Substitutions in a minibinder against phosphoribosyl-ATP pyrophosphatase

The starting design was a 91-residue minibinder modelled with two helices and an N-terminal loop lying against a helical face of its target, bacterial phosphoribosyl-ATP pyrophosphatase. All structures and binding changes described here were computed, not measured.

Target sequence: MLSDLYEEIKLRKTQPKEGSYTNYLFEKGLDKILKKVGEETTEVVIAAKNNNEELISEITDLTYHLLVLLAEKDIPLEDIKQELQSREGKLSKTSDRKEINDL

Starting binder sequence: GPPPRRPPRFAAAGDGDADAAEAADFMWRSERHRRALREYGRGSPLVRRILIGGLQFHIRMYLLDNADSDDPEVIATIREARRILRIFSAQ

Modelled complex:
């Protein structure tokens, strides 16, 4: 699913489509994309206080713009997956932190 | 409280009216933050600081993007953005 979305986003970079919001972001460039990432992050905070349906919508928007950022920088989605996998080995140590459950 | 209506996004923003679309988006986001401040900011100093930070971020980004515009709608939006920033920078 995310891989399919990422491929669609990359298609807009190489095969522009008139009226496409994704094309607009690539035309404006990195700083515009960074602005949108920041904006959607602040919306996630608000949505988390409001309700779960809003939260899902804003997380989806943030995820989309993060993928646009990756495509702008020509970063393969595989690099993110590999980084997450490397942290999974470290995350398997969370069983040693029993006291956190009391907070 | 009911959320403000979100302006069109994704499909409609790529045309020559991009400045108007950005101004509308800014007004929507600033209103949304101010509404959240009224609803949630009184009950939590941490949430209040986070929401003020977010509002200030939106304002500063809009001002940076549009500093040299001569579009009357953008100029009016800049004036409103500066007014809001003064209110929340004094707190």
């Amino acid at each position: 699913m995310l891989s399919d979305l990422y491929e669609e986003i990359k298609l807009r970079k190489t095969q522009p489509k008139e009226g496409s919001y994704t094309n607009y972001l690539f035309e404006k460039g990195l700083d515009k994309i960074l602005k949108k990432v920041g904006e959607e992050t602040t919306e996630v905070v608000i949505a988390a206080k409001n309700n779960n349906e809003e939260l899902i919508s804003e997380i989806t928007d943030l995820t989309y713009h993060l993928l646009v950022l990756l495509a702008e920088k020509d970063i393969p989605l595989e690099d993110i997956k590999q980084e997450l996998q490397s942290r999974e080995g470290k995350l398997s140590k969370t069983s040693d932190r029993k006291e956190i459950n009391d907070l | 409280g009911p959320p403000p209506r979100r302006p069109p996004r994704f499909a409609a923003a790529g045309d020559g009216d991009a400045d108007a679309a950005e101004a509308a988006d800014f007004m929507w986001r600033s209103e949304r933050h101010r509404r959240a401040l009224r609803e949630y900011g009184r009950g939590s100093p941490l949430v209040r600081r986070i929401l003020i930070g977010g509002l200030q971020f939106h304002i500063r980004m809009y001002l940076l993007d549009n500093a040299d515009s001569d579009d009357p709608e953008v100029i009016a939006t800049i004036r409103e953005a500066r007014r809001i920033l003064r209110i929340f920078s004094a707190q």

The binder's loop set Arg6 and Arg9 against acidic target residues. Along its first helix, Glu22 and Asp25 paired with target lysines, Arg29 and Arg32 paired with target glutamates, and His33 and Ala36 rested on target Ile46. Its second helix ran from target Val45 back to target Lys32 and Lys35. Each trial changed the best binder so far, called the working design, and was compared with it.

Trial 1 made F10R in the loop, where Phe10 grazed target Ser20 and Tyr21. The binder bearing it was predicted to engage the target about as tightly as the working design, and was not kept. Arg10 lay against target Tyr24, while Glu22 lost its salt bridge to target Lys32 and Trp28 left target Glu43. The gain and losses may have cancelled.

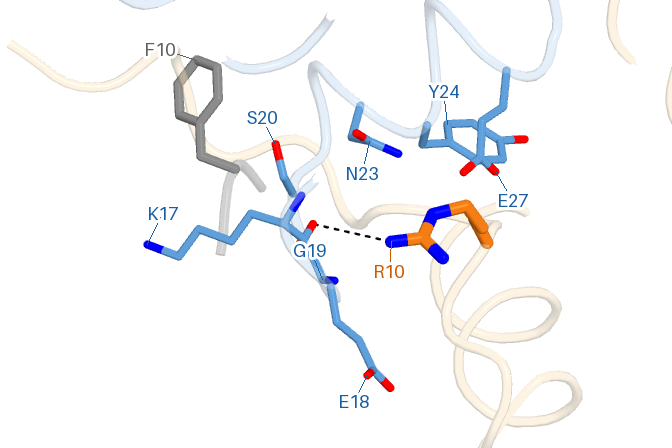
F10R near target Ser20 and Tyr24, with the old binder laid onto the new pose, the old side chain gray, the new one orange and target residues blue. Each close-up shows one of several predicted models, with close polar atoms joined by dashes; the description keeps to bonds found in a majority of the models.

Trial 2 combined R32M and I50P. Arg32 had formed salt bridges with target Glu43 and Glu54 and touched target Ile46; Ile50, in the second helix, had rested on target Val45. Following these substitutions, the complex showed severely impaired predicted binding. No reliable pose emerged. Lost charge pairing or a proline-distorted helix could each be responsible.

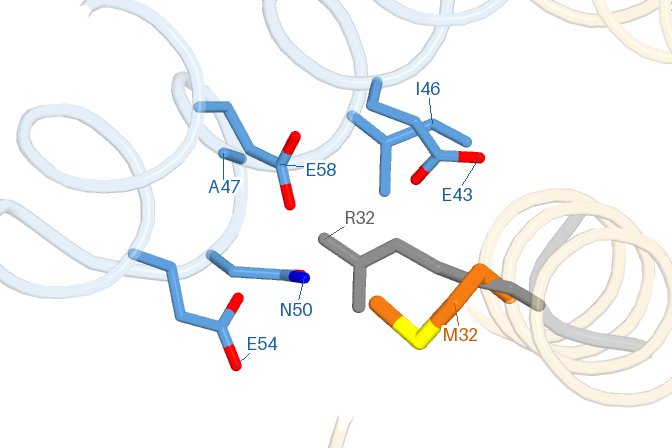
R32M with target Glu43, Ile46 and Glu54.

Trial 3 made H58N in the second helix, where His58 lay against target Glu39 and hydrogen-bonded to target Thr42. Placed in the working design, it shifted predicted binding favorably and was carried forward. Asn58 kept the hydrogen bond and gave up the glutamate contact, suggesting that a smaller polar group served the threonine with less crowding.

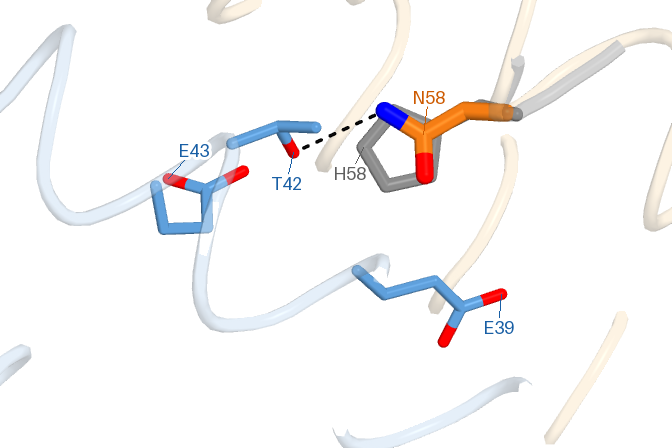
H58N with target Glu39, Thr42 and Glu43.

Trial 4 paired A12P with H33F. Ala12, in the loop, had no lasting target contact, and His33 sat against target Thr42 and Ile46. This binder was predicted to engage the target less tightly than the working design. Pro12 reached target Tyr24 and Phe33 added target Glu43, but Arg9 lost a salt bridge to target Glu40, and Ala18 and Asp65 lost packing against target Tyr24 and Lys35, respectively. The new contacts may have come at the expense of the wider fit.

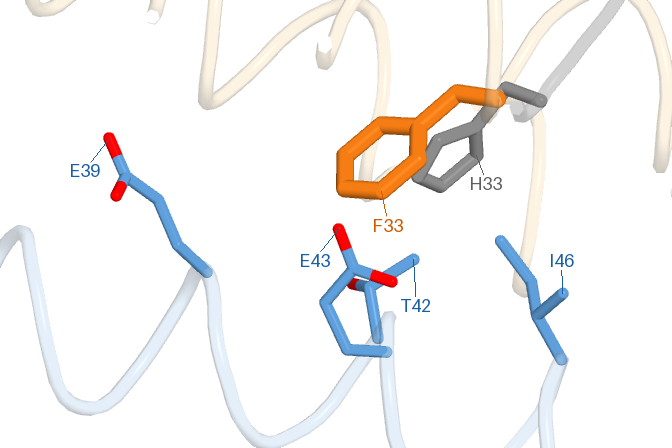
H33F with target Glu39, Thr42, Glu43 and Ile46.

Trial 5 combined E22F and I50T. Glu22 had hydrogen-bonded to target Tyr24 and paired with target Lys32 and Lys35, while Ile50 only brushed target Val45. Afterward, the modelled complex showed greatly impaired binding. Phe22 merely leaned on the tyrosine, Thr50 stayed marginal, and Ala18 and Asp65 again lost packing. Removing the acid from between two lysines seems the likelier cause, though it was not isolated.

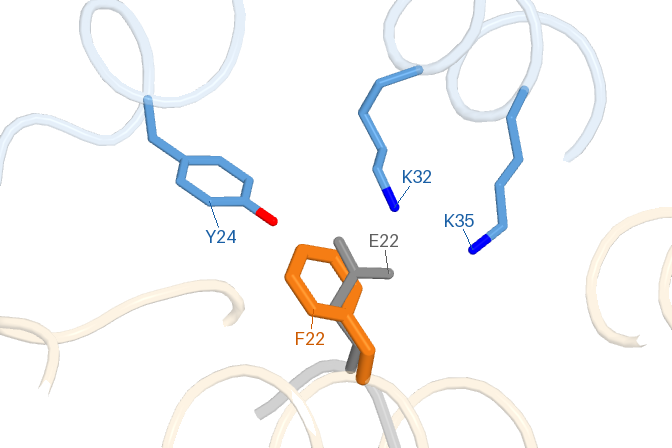
E22F with target Tyr24, Lys32 and Lys35.

Trial 6 made W28H in the first helix, where Trp28 lay over target Glu43. The substitution shifted computed binding unfavorably. His28 held no lasting contact, and Ala18 came away from target Tyr24. The smaller ring probably could not span the gap that the indole had filled.

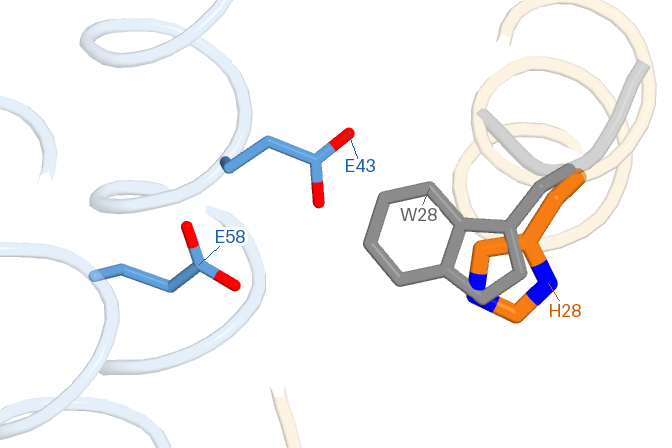
W28H with target Glu43 and Glu58.

Trial 7 returned to F10R, with Phe10 now nestled against target Gly19, Ser20 and Tyr21. The binder bearing it was expected to engage the target far less tightly than the working design, and it could not be placed with confidence. The same substitution had been neutral before H58N, so the ring may have mattered only once it was well seated.

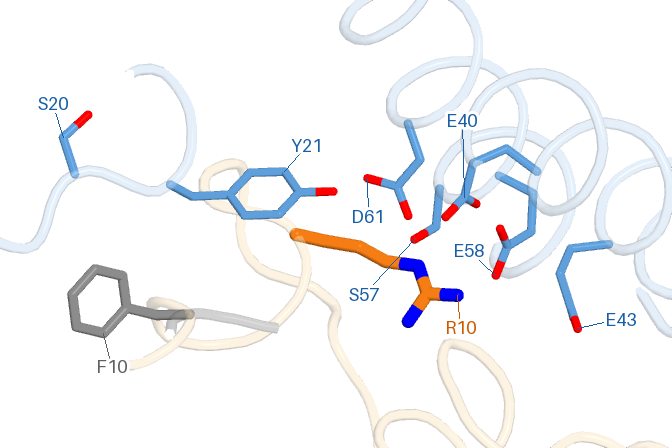
F10R near target Ser20 and Tyr21, with the variant laid onto the earlier design's pose.

Trial 8 joined R6I to N58Y. Arg6 had paired with target Glu40, Glu58 and Asp61, and Asn58 had hydrogen-bonded to target Thr42. Following the pair, predicted binding was badly impaired. There was no dependable pose to inspect, but isoleucine cannot balance an acidic cluster, and tyrosine may have been too large where asparagine had outdone histidine.

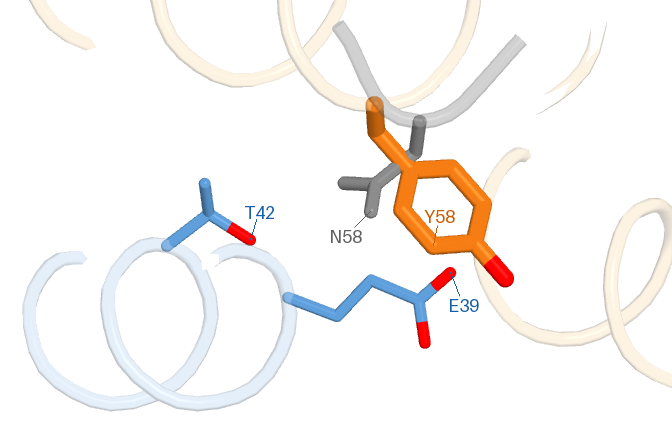
N58Y with target Glu39 and Thr42.

Trial 9 made R9Y and D15E in the loop. Arg9 had touched target Tyr21 and formed salt bridges with target Glu40 and Asp61, whereas Asp15 had no regular partner. Together they moved modelled binding in an unfavorable direction. Tyr9 lay against target Tyr21 and Tyr64, Glu15 stayed free, and Phe10 and Ala18 left target Tyr21 and Tyr24, respectively. Aromatic packing apparently did not repay the lost salt bridges, although D15E may have contributed.

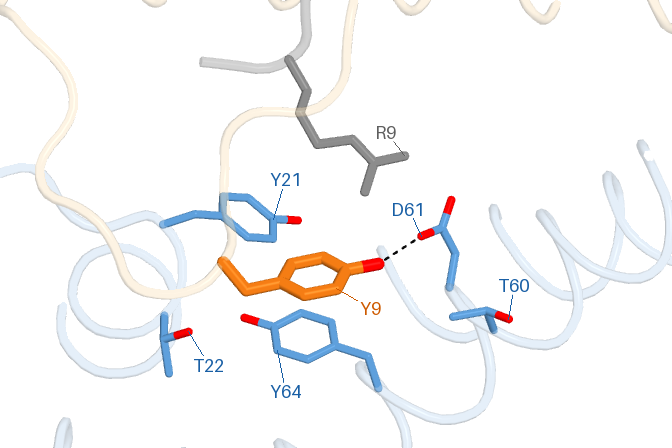
R9Y near target Tyr21, Asp61 and Tyr64, with the old binder laid onto the new pose.

Trial 10 combined M61A and S69R. Met61, in the second helix, had rested on target Lys35, and Ser69, in the following loop, had no persistent contact. This binder was predicted to engage the target far more tightly, and it became the working design. Ala61 still touched the lysine, Arg32 gained packing against target Glu43, and Arg69 came near the like charge of target Lys28. A shorter residue at 61 may have let the helices settle, but the contacts do not explain so large a gain or show which substitution supplied it.

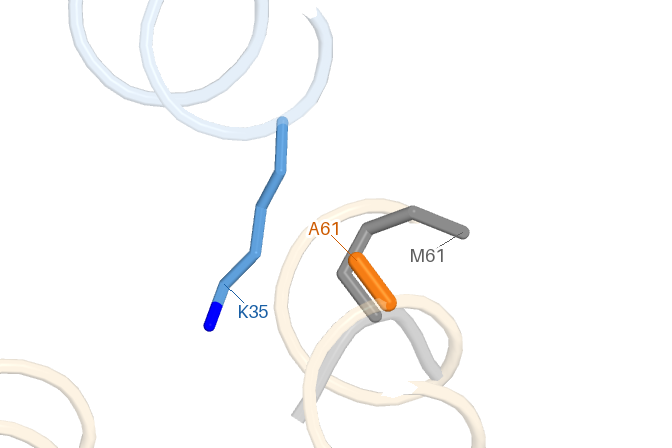
M61A with target Lys35.

Trial 11 paired H33F with Y62R. His33 now hydrogen-bonded to target Thr42 while lying against it and target Ile46; Tyr62, in the second helix, skimmed target Lys35. With both substitutions, the complex showed much poorer computed binding. No trustworthy pose was found, and this trial alone could not separate their effects.

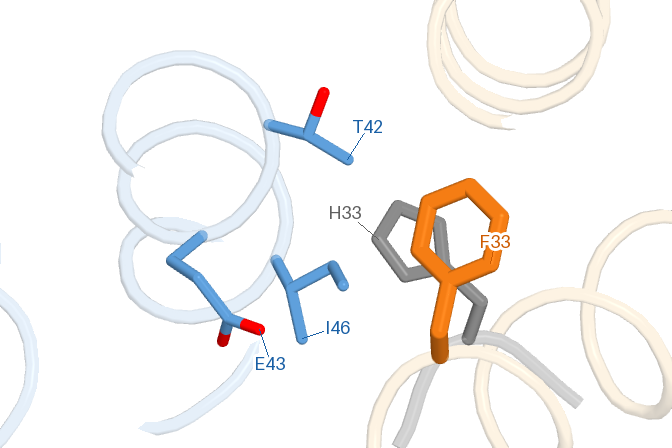
H33F with target Thr42, Glu43 and Ile46.

Trial 12 made Y62R alone, at that glancing contact with target Lys35. It shifted predicted binding unfavorably. Arg62 also just skimmed the lysine, Arg32 came off target Ile46, and Arg69 moved away from target Lys28. Added positive charge beside the lysine may have nudged the binder aside, though the contacts offer little direct evidence.

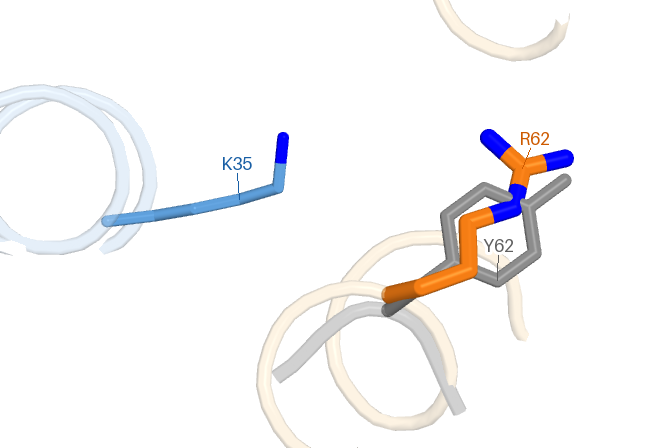
Y62R with target Lys35.

Trial 13 made H33F alone, replacing the histidine that met target Thr42 and Ile46. The resulting binder was predicted to hold the target far less tightly than the working design. Phe33 touched both residues but could not hydrogen-bond. Leu51 gained contact with target Ile46, while Arg29 lost its salt bridge to target Glu40 and Asp65 its packing against target Lys35. The site seems to suit a compact polar ring, which would also fit trial 4, when His33 did not yet show the hydrogen bond.

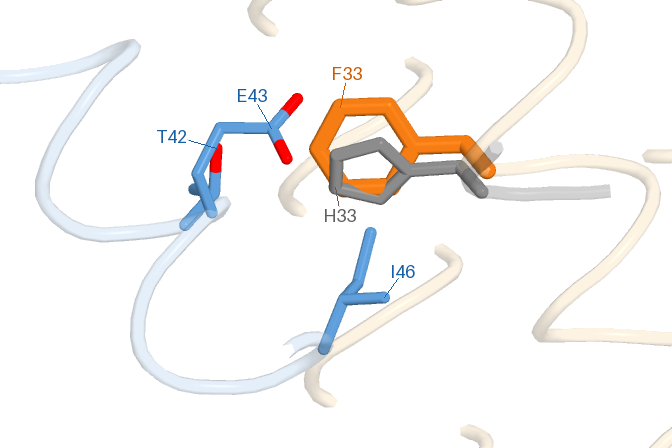
H33F beside target Thr42, Glu43 and Ile46.

Trial 14 combined A12P and Y62R, where Ala12 had no stable contact and Tyr62 scarcely reached target Lys35. Following these substitutions, the complex showed impaired modelled binding. Neither new residue held on to the target, and Arg69 again left target Lys28. The result resembled Y62R alone, with no sign of rescue by the proline.

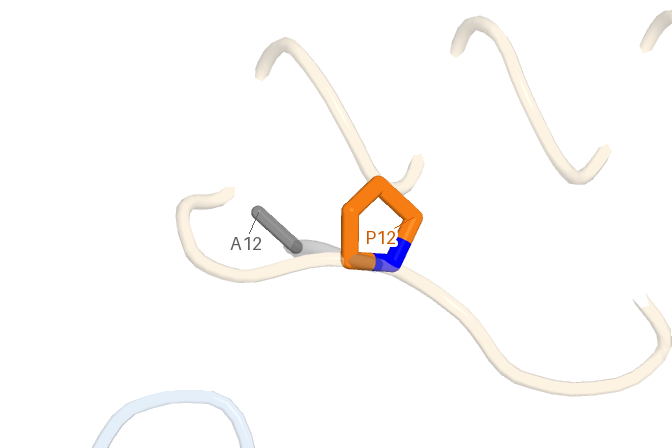
A12P, with the old binder laid onto the new pose and no target residue near enough to draw.

Trial 15 brought F10R and H33F together. Phe10 had been lying against target Tyr21 and Tyr24, and His33 against target Thr42 and Ile46. The pair shifted predicted binding sharply for the worse and left the pose uncertain. Each had already been costly alone, so both plausibly contributed.

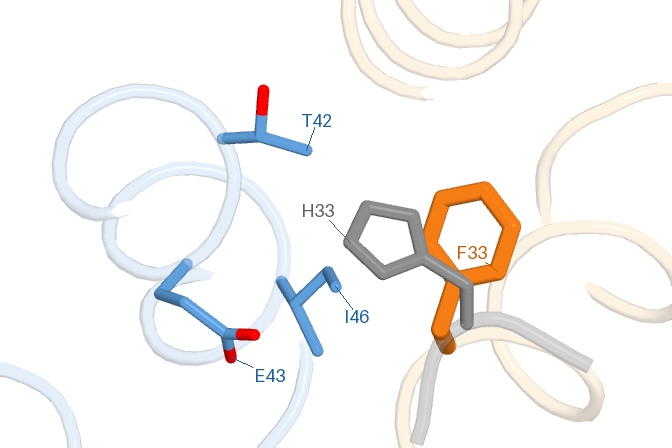
H33F near target Thr42, Glu43 and Ile46.

Trial 16 paired A12P with E22D. Ala12 still lacked a steady partner, while Glu22 held target Tyr24, Lys32 and Lys35. The binder bearing both was expected to engage the target much less tightly than the working design. It had no well-defined pose. Aspartate keeps the charge but may be too short to reach those partners, although an effect of the proline cannot be excluded.

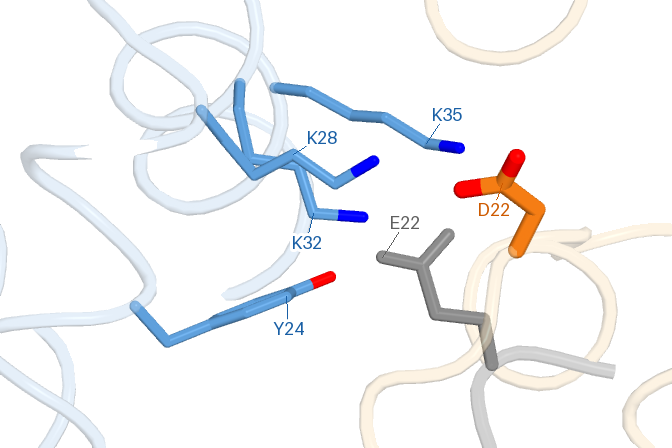
E22D with target Tyr24, Lys28, Lys32 and Lys35.

Trial 17 combined R32N and I52L. Arg32 had lain against target Glu43 and Ile46 and paired with target Glu43 and Glu54; Ile52, in the second helix, had no sustained target contact. Afterward, the complex showed improved predicted binding, and both substitutions were kept. Asn32 hydrogen-bonded to target Glu43 and stayed on target Ile46, which Leu51 now touched too, while Leu52 remained out of contact. A compact amide may have fitted well enough to offset the lost salt bridges, or Leu52 may have adjusted the binder's own packing.

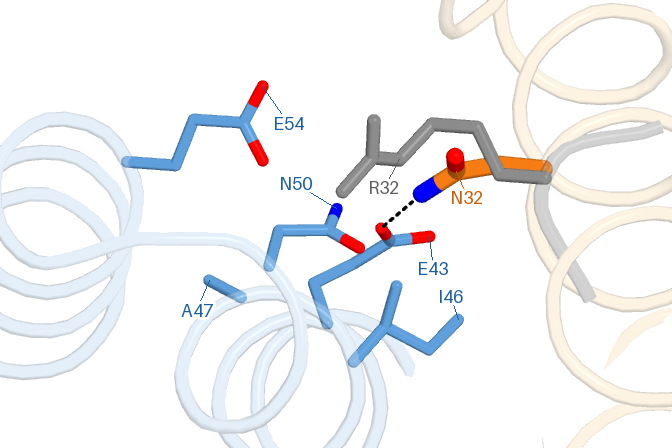
R32N with target Glu43, Ile46 and Glu54.

Trial 18 made E22K and R35M in the first helix. Glu22 had retained its bonds to target Tyr24, Lys32 and Lys35, and Arg35 lightly brushed target Asn50. Placed in the working design, the pair caused a large unfavorable shift in computed binding. Lys22 faced the like charge of target Lys32, Met35 found no partner, Ala18 left target Tyr24, and His33 lost its hydrogen bond to target Thr42. Charge reversal is the probable cause, consistent with the other trials that replaced Glu22, though none changed it alone.

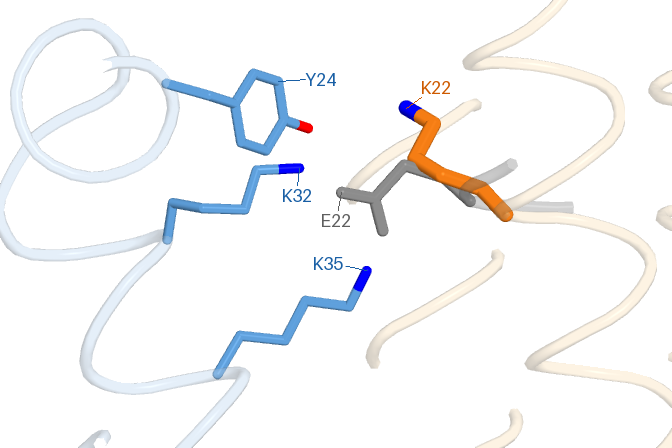
E22K with target Tyr24, Lys32 and Lys35.

The best design overall came from trial 17 and carried R32N, I52L, H58N, M61A and S69R. It was predicted to bind far better than the starting design, with a confidently modelled interface.

Final binder sequence: GPPPRRPPRFAAAGDGDADAAEAADFMWRSENHRRALREYGRGSPLVRRILLGGLQFNIRAYLLDNADRDDPEVIATIREARRILRIFSAQ

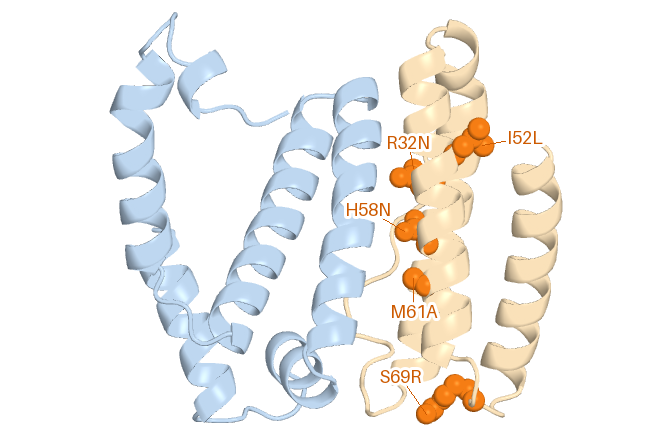
The whole final complex, with the target pale blue, the binder pale orange and side chains that differ from the start as orange spheres.

The predictions favor a binder that complements both charged regions of this target. Binder Arg6, Arg9 and Arg29 meet the acidic patch of target Glu39, Glu40, Glu43, Glu58 and Asp61, while binder Glu22, Asp25 and Asp65 meet target Lys32, Lys35 and Lys36. Aromatic residues suit binder position 10, against target Tyr21 and Tyr24, and position 28, where tryptophan outdid histidine. Around target Thr42, Glu43 and Ile46, the preference is for compact polar side chains: histidine at binder position 33, asparagine at 58 and, in company with Leu52, asparagine at 32. Binder Ala61 and Arg69 are likewise supported only as a pair. Binder Ala18, Ala36, Tyr40, Ile50, Leu51 and Phe57 supply further packing, though none was tested alone.

The predictions disfavor phenylalanine at binder position 33, arginine at 62, and arginine in place of a well-seated Phe10. On the weaker evidence of paired substitutions, they also argue against removing Arg6 or Arg9, placing proline at 12 or 50, putting a bulky ring at 58, and shortening, neutralizing or reversing the charge of Glu22.